A threonine in a loop near the C-terminus of rice ubiquitin-related modifier 1 homolog (Oryza sativa subsp. japonica) marks the site addressed here. It lies beside a patch of hydrophobic strand residues bordered by charged side chains. The binder is a 125-residue nanobody (VHH).

Target sequence: MHLTLEFGGGLELLLEKSTKVHKVDLQPNDGDGKVVMKGLLAWVKSNLIKERPEMFLKGDSVRPGVLVLINDCDWELCGGLDAELEEKDVVVFISTLHGG

Starting nanobody: EVQLVESGGGLVQPGGSLTLSCAASGFTFSTYIMAWYRQAPGKKRELVAGILFFGGADYMDSVKGRFTISRDNAKNSVYLQMNSLRAEDTAVYYCATRELVEDSSGERVLEDPLWGQGTLVTVSS

All structures and binding effects below are computed, and none comes from experiment. Each mutant is compared with the parent, the best design up to that point. Residues are numbered sequentially along each chain, not by an antibody scheme.

## Leucine 52 to tryptophan

Binder Leu52, in CDR2, rests against that threonine, target Thr96. Per the prediction, mutating leucine 52 to tryptophan appears to compromise binding severely. The mutant has no reliable pose, so its contacts cannot be read. The indole may be too large for the space leucine fills.

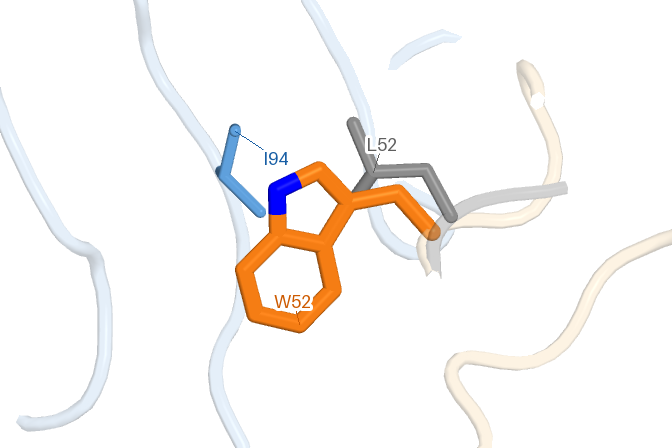
Leucine 52 to tryptophan near target Ile94, with the parent overlaid on the new pose, the old side chain gray, the new one orange and the target blue. Here and below, any dashes link polar atoms that lie close in one sampled model; the discussion ignores those that don't recur across predictions.

## Leucine 52 to asparagine

Mutating leucine 52 to asparagine replaces the same contact with target Thr96 by a polar group of similar size. In this variant, predicted recognition of the target is far poorer. Again no dependable pose emerges, which suggests that hydrophobic character matters as well as size. Leu52 stays.

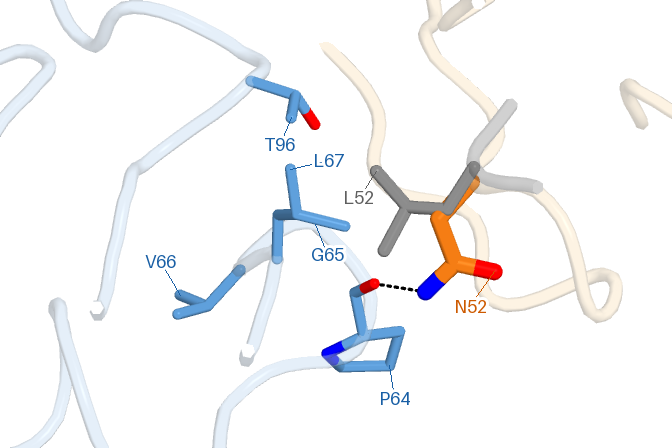
Leucine 52 to asparagine, with target Pro64, Gly65, Val66, Leu67 and Thr96.

## Phenylalanine 54 to tyrosine

Binder Phe54, in CDR2, lies against target Asp74 and the helical Glu76 and Leu77. What phenylalanine 54 to tyrosine produces is essentially unaltered predicted binding, and the parent stands. The ring keeps target Asp74 and Leu77 but leaves Glu76. Binder Asp58 also trades its salt bridge with target Arg63 for a hydrogen bond to target His98, so gains and losses may cancel.

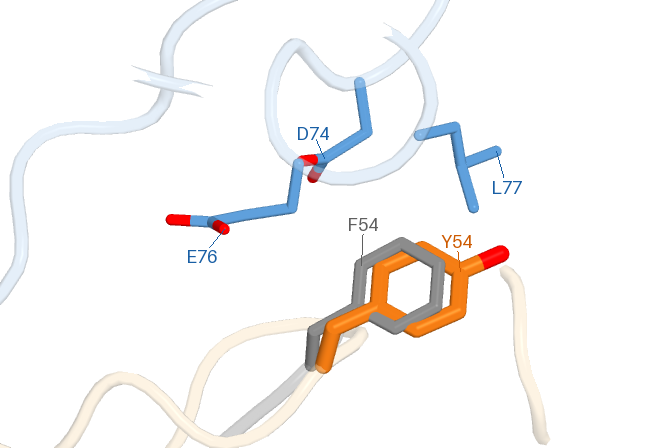
Phenylalanine 54 to tyrosine, with target Asp74, Glu76 and Leu77.

## Glycine 50 to tyrosine

Binder Gly50, in CDR2, only grazes target Leu97. Mutating glycine 50 to tyrosine renders the modelled binder far less sticky toward the target, and the mutation is dropped. No trustworthy pose results. A rigid aromatic ring probably cannot fit here without displacing its neighbours.

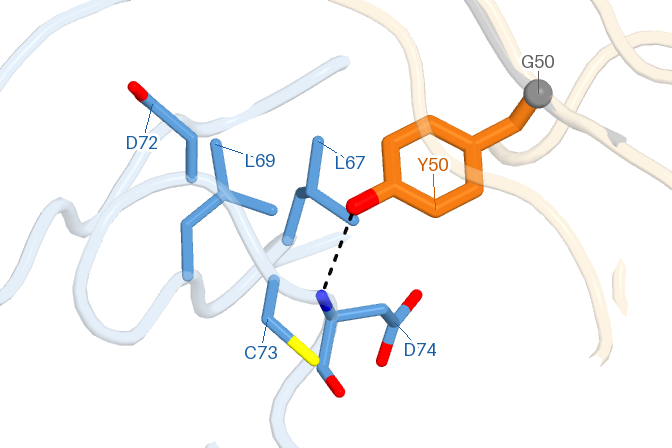
Glycine 50 to tyrosine, with the parent overlaid on the new pose, near target Leu67, Leu69, Asp72 and Asp74.

## Aspartate 58 to arginine

Binder Asp58, in CDR2, forms a salt bridge with target Arg63 and touches target Leu97. The binder with aspartate 58 to arginine is expected to bind far less avidly than the parent. Its placement is uncertain, but the charge reversal plausibly turns an attraction to target Arg63 into repulsion. Asp58 stays.

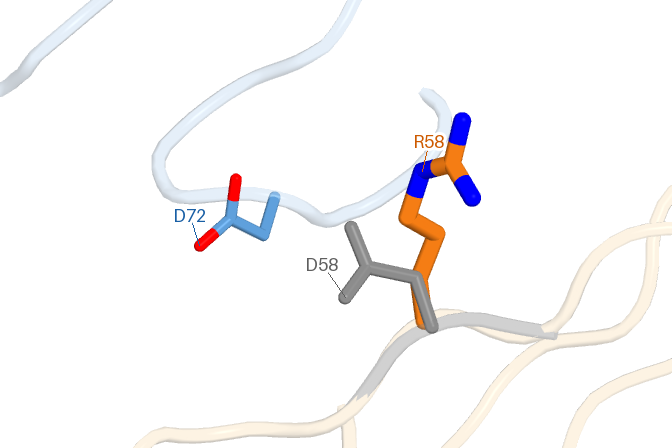
Aspartate 58 to arginine, with the parent overlaid on the new pose, near target Asp72.

## Glutamate 107 to leucine

Consider glutamate 107 to leucine, at a CDR3 position touching target Val21. Relative to the parent, predicted affinity is raised, and this mutant becomes the parent. Leu107 keeps target Val21 and adds target Glu6 and Lys20. Leucine likely suits the valine and the aliphatic stems of these charged residues, and it removes a negative charge near Glu6.

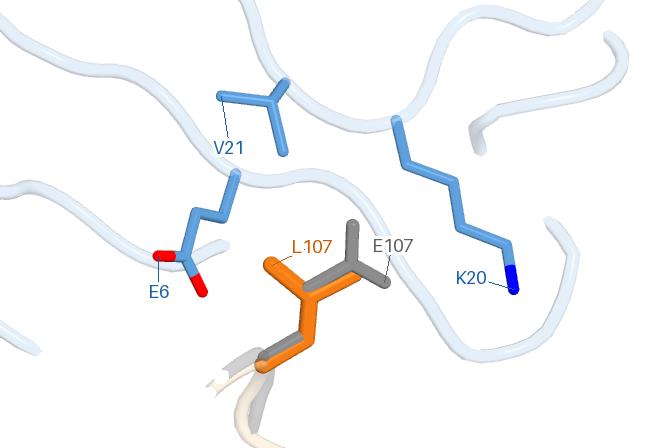
Glutamate 107 to leucine, with target Glu6, Lys20 and Val21.

## Phenylalanine 53 to tyrosine

Binder Phe53, in CDR2, leans on target Leu67 and Asp74. Per the calculation, phenylalanine 53 to tyrosine appears to be neutral, and it is not kept. Tyrosine touches the same residues, and its hydroxyl finds no evident partner.

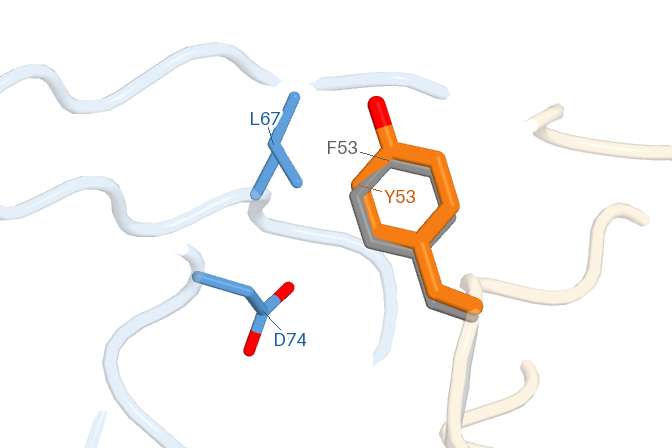
Phenylalanine 53 to tyrosine, with target Leu67 and Asp74.

## Glutamate 102 to arginine

Binder Glu102, in CDR3, has no lasting contact with the target. In the glutamate 102 to arginine variant, predicted recognition is better, and the mutation is carried forward with Leu107. Arg102 forms a salt bridge with target Asp72, although binder Leu107 loses touch with target Lys20. Exchanging an acid for a base near this acidic loop probably accounts for the gain.

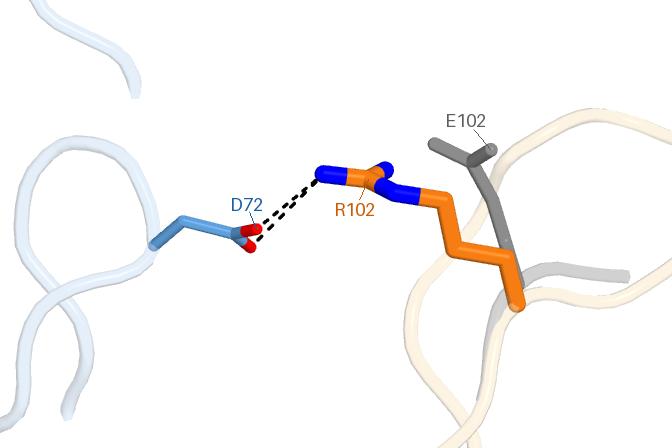
Glutamate 102 to arginine, with target Asp72.

## Isoleucine 33 to valine

In this parent, Ile33 of CDR1 only brushes target Leu67 and Thr96. What isoleucine 33 to valine produces is about the same predicted binding, so the parent is retained. Valine settles against target Thr96, suggesting that isoleucine's extra carbon contributes little.

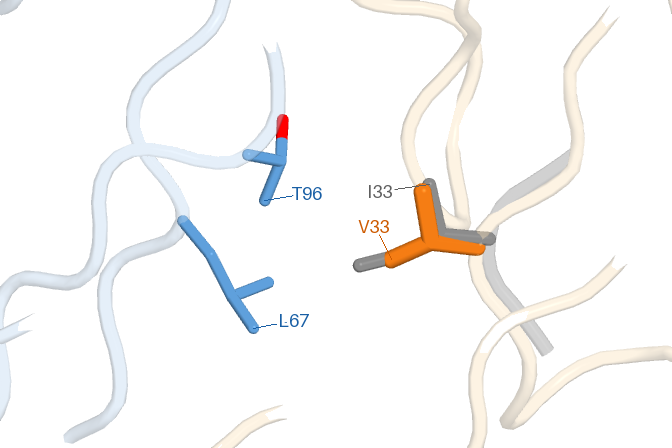
Isoleucine 33 to valine, with target Leu67 and Thr96.

## Phenylalanine 53 to leucine

Mutating phenylalanine 53 to leucine removes the ring that meets target Leu67 and Asp74. This renders the modelled binder no more or less sticky, and Phe53 stays. Leu53 makes no persistent target contact, so the ring's contacts seem to be worth little.

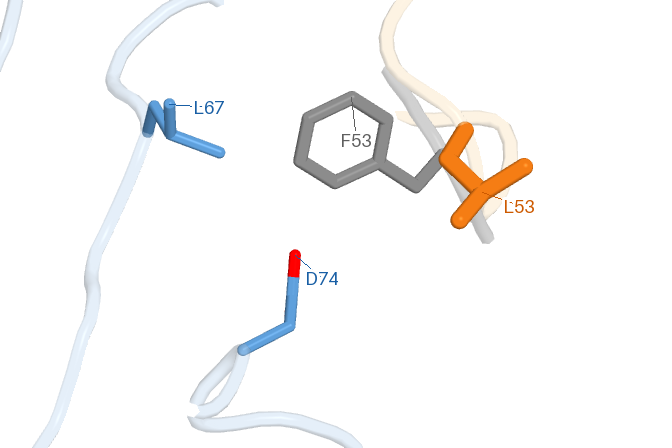
Phenylalanine 53 to leucine, with target Leu67 and Asp74.

## Phenylalanine 54 to valine

Phenylalanine 54 to valine shrinks the side chain facing target Asp74, Glu76 and Leu77. This binder is expected to bind about as avidly as the parent, which it does not replace. Valine reaches the same residues, so this edge of the site apparently does not require an aromatic ring.

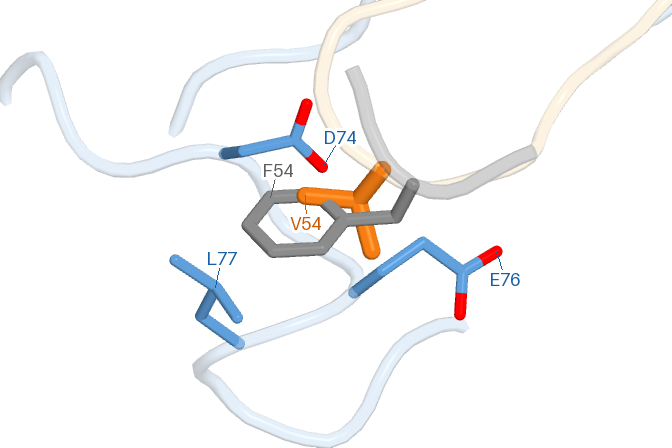
Phenylalanine 54 to valine, with target Asp74, Glu76 and Leu77.

## Leucine 110 to tryptophan

Consider leucine 110 to tryptophan, where CDR3 covers target Ile94 and Thr96. Computed affinity is neither raised nor lowered, and Leu110 stays. Tryptophan keeps those contacts, adds target Leu67 and Ser95, and hydrogen-bonds to the Ser95 backbone. Binder Leu100 meanwhile shifts from target Leu67 and Leu69 to Ile94, which may offset the gain.

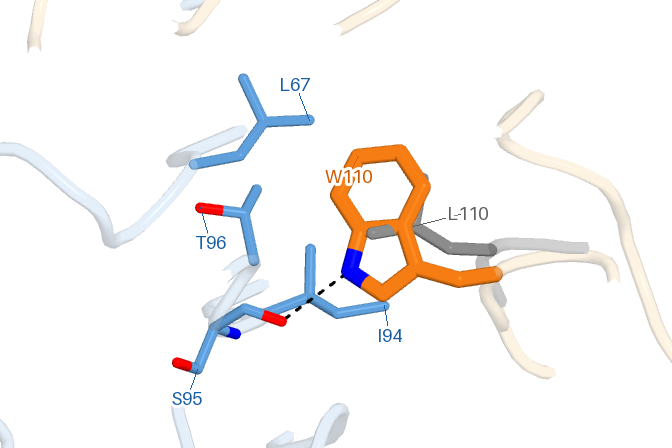
Leucine 110 to tryptophan, with target Leu67, Ile94, Ser95 and Thr96.

## Arginine 98 to serine

Binder Arg98, in CDR3, makes only glancing contact with target Thr96. Per the prediction, arginine 98 to serine appears to compromise binding, and it is discarded. Serine has no stable hold on the target. Binder Leu52 slips from target Thr96 to Leu97, and binder Asp58 loses Leu97. The arginine may therefore help position its neighbours.

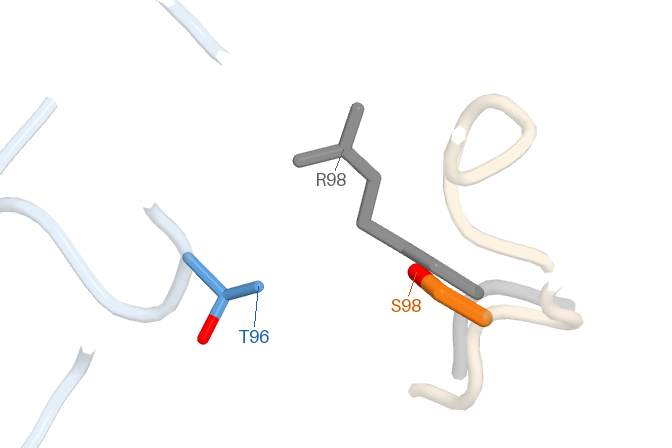
Arginine 98 to serine, with target Thr96.

## Leucine 52 to asparagine in the current parent

Leucine 52 to asparagine recurs in the parent carrying Arg102 and Leu107, where Leu52 touches target Gly65 and Thr96. In this variant, predicted recognition is far poorer, and the parent stands. Asn52 contacts target Leu67 instead, while binder Leu100 leaves target Leu67 and Leu69. Burying an amide without a hydrogen-bond partner is a likely cost.

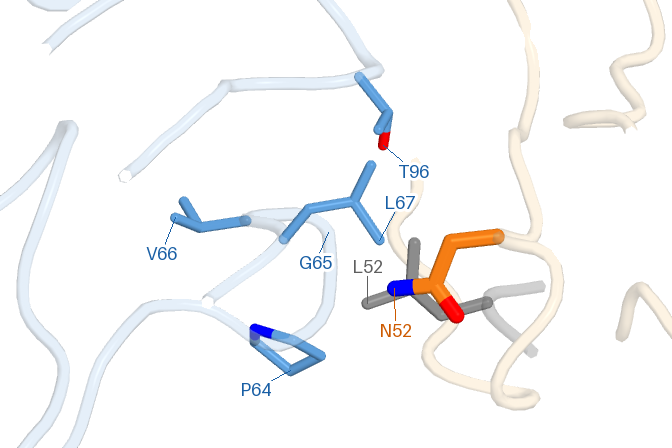
Leucine 52 to asparagine in the current parent, with target Pro64, Gly65, Val66, Leu67 and Thr96.

## Leucine 52 to alanine

Leucine 52 to alanine trims the side chain on target Gly65 and Thr96 to a methyl group. What this produces is weaker predicted binding, though the drop is smaller than with asparagine. Ala52 merely skims target Leu67. A small nonpolar residue probably underfills the space but avoids the penalty of a buried polar group. Leu52 stays.

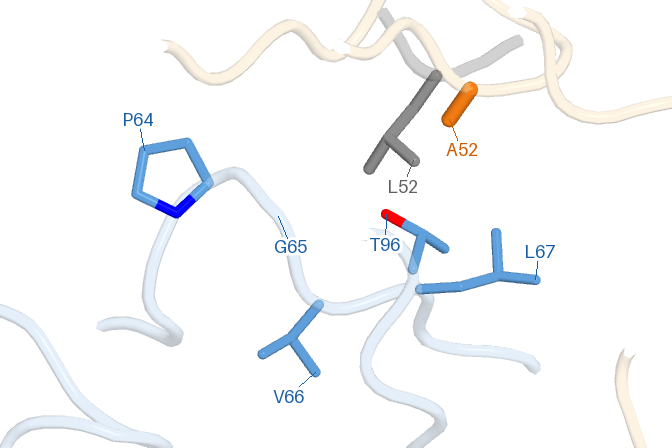
Leucine 52 to alanine, with target Pro64, Gly65, Val66, Leu67 and Thr96.

## Glycine 50 to glutamate

Glycine 50 to glutamate adds a charged side chain where the binder scarcely reaches target Leu97. It renders the modelled binder about as sticky as before and is not kept. Glu50 lies against target Thr96 and Leu97 and hydrogen-bonds to Thr96. However, binder Leu52 loses that threonine, and binder Leu100 loses target Leu67 and Leu69. A flexible chain seems to fit where tyrosine does not, at the price of existing contacts.

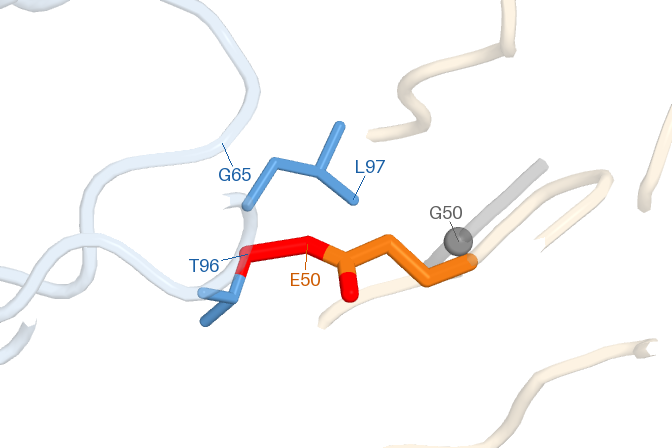
Glycine 50 to glutamate, with target Gly65, Thr96 and Leu97.

## Alanine 57 to valine

Binder Ala57, in CDR2, lightly touches target Pro64. The binder with alanine 57 to valine is predicted to bind as avidly as the parent, which is retained. Valine's contact is just as marginal, consistent with a position on the rim of the interface.

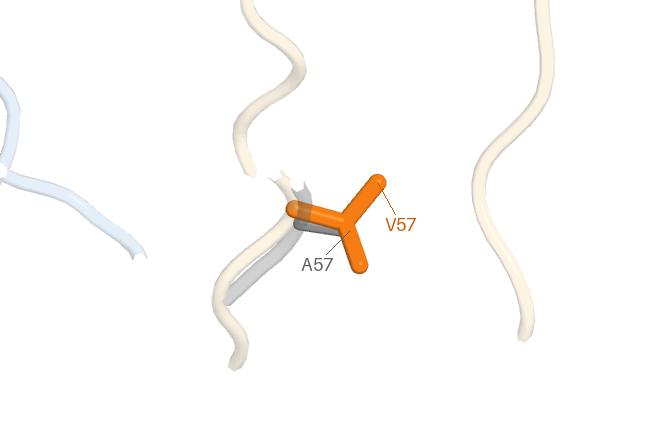
Alanine 57 to valine, with no target residue close enough to draw.

## Proline 113 to glycine

Consider proline 113 to glycine, at a CDR3 position with no sustained target contact. Relative to the parent, predicted affinity is raised, and this mutant becomes the parent. Glycine does not engage the target either, so direct contacts do not explain the result. Binder Ile33 and Leu52 gain target Leu67, while binder Lys64 comes near the like-charged target Arg63. A freer backbone may let the nanobody seat differently.

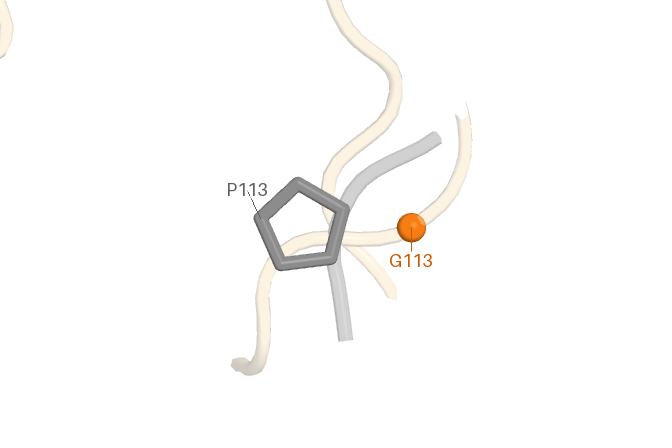
Proline 113 to glycine, with the parent overlaid on the new pose and no target residue close enough to draw.

## Arginine 108 to tyrosine

Binder Arg108, in CDR3, forms a salt bridge with target Asp72. Per the calculation, arginine 108 to tyrosine appears to be neutral, and Arg108 stays. Tyrosine hydrogen-bonds to target Asp72, has a backbone hydrogen bond with target Glu6, and lies against target Leu69, Val92 and Ile94. These contacts may only compensate for the lost salt bridge and for packing lost by binder Ile33 and Leu100.

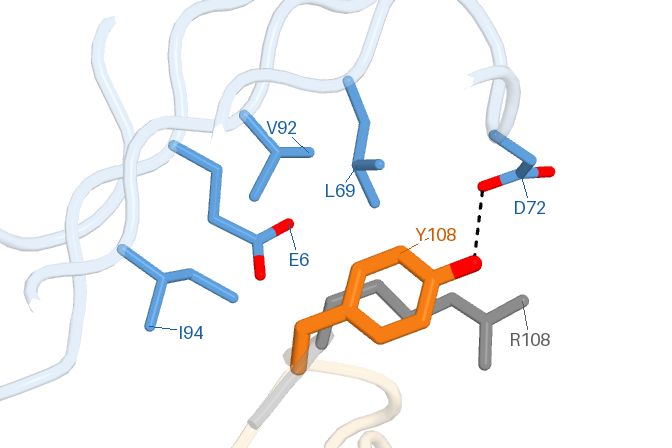
Arginine 108 to tyrosine, with target Glu6, Leu69, Asp72, Val92 and Ile94.

## The best-ranked design

The top design in the series carries glutamate 102 to arginine, glutamate 107 to leucine and proline 113 to glycine. It ranks far above the start in predicted binding, and its modelled interface is moderately confident.

Final nanobody: EVQLVESGGGLVQPGGSLTLSCAASGFTFSTYIMAWYRQAPGKKRELVAGILFFGGADYMDSVKGRFTISRDNAKNSVYLQMNSLRAEDTAVYYCATRELVRDSSGLRVLEDGLWGQGTLVTVSS

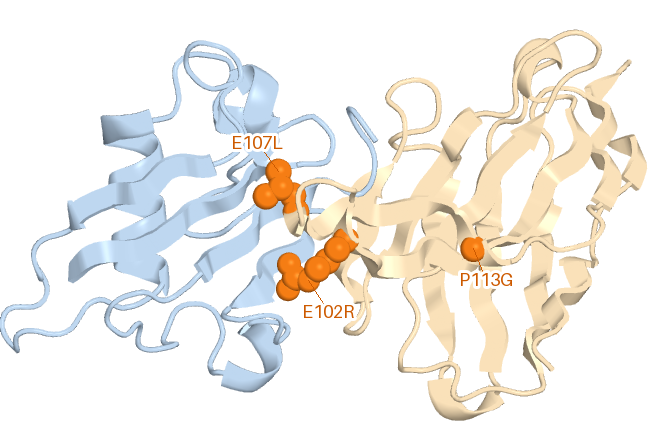
The whole final complex, with the target pale blue, the binder pale orange and the side chains that differ from the start as orange spheres.

## What this target wants

The predictions favor a hydrophobic centre with matched charges around it. Binder position 52, on target Gly65, Leu67 and Thr96, does best with leucine among the residues tried. Binder Leu47, Leu100 and Leu110 extend the nonpolar surface over target Leu97, Leu69 and Ile94, respectively, and leucine outranks glutamate at binder position 107, beside target Val21.

Around that centre, the models favor an acid at binder position 58 facing target Arg63, and arginine at 102 facing target Asp72. They also prefer arginine to serine at binder position 98 and glycine to proline at 113, probably for indirect, structural reasons. Binder positions 33, 53, 54, 57, 108 and 110 accept the substitutions tried without gain, even where contacts are added.

The changes to avoid, according to the predictions, are bulky aromatics at binder positions 50 and 52, a polar or very small residue at 52, a positive charge at 58, and shortening Arg98 to serine.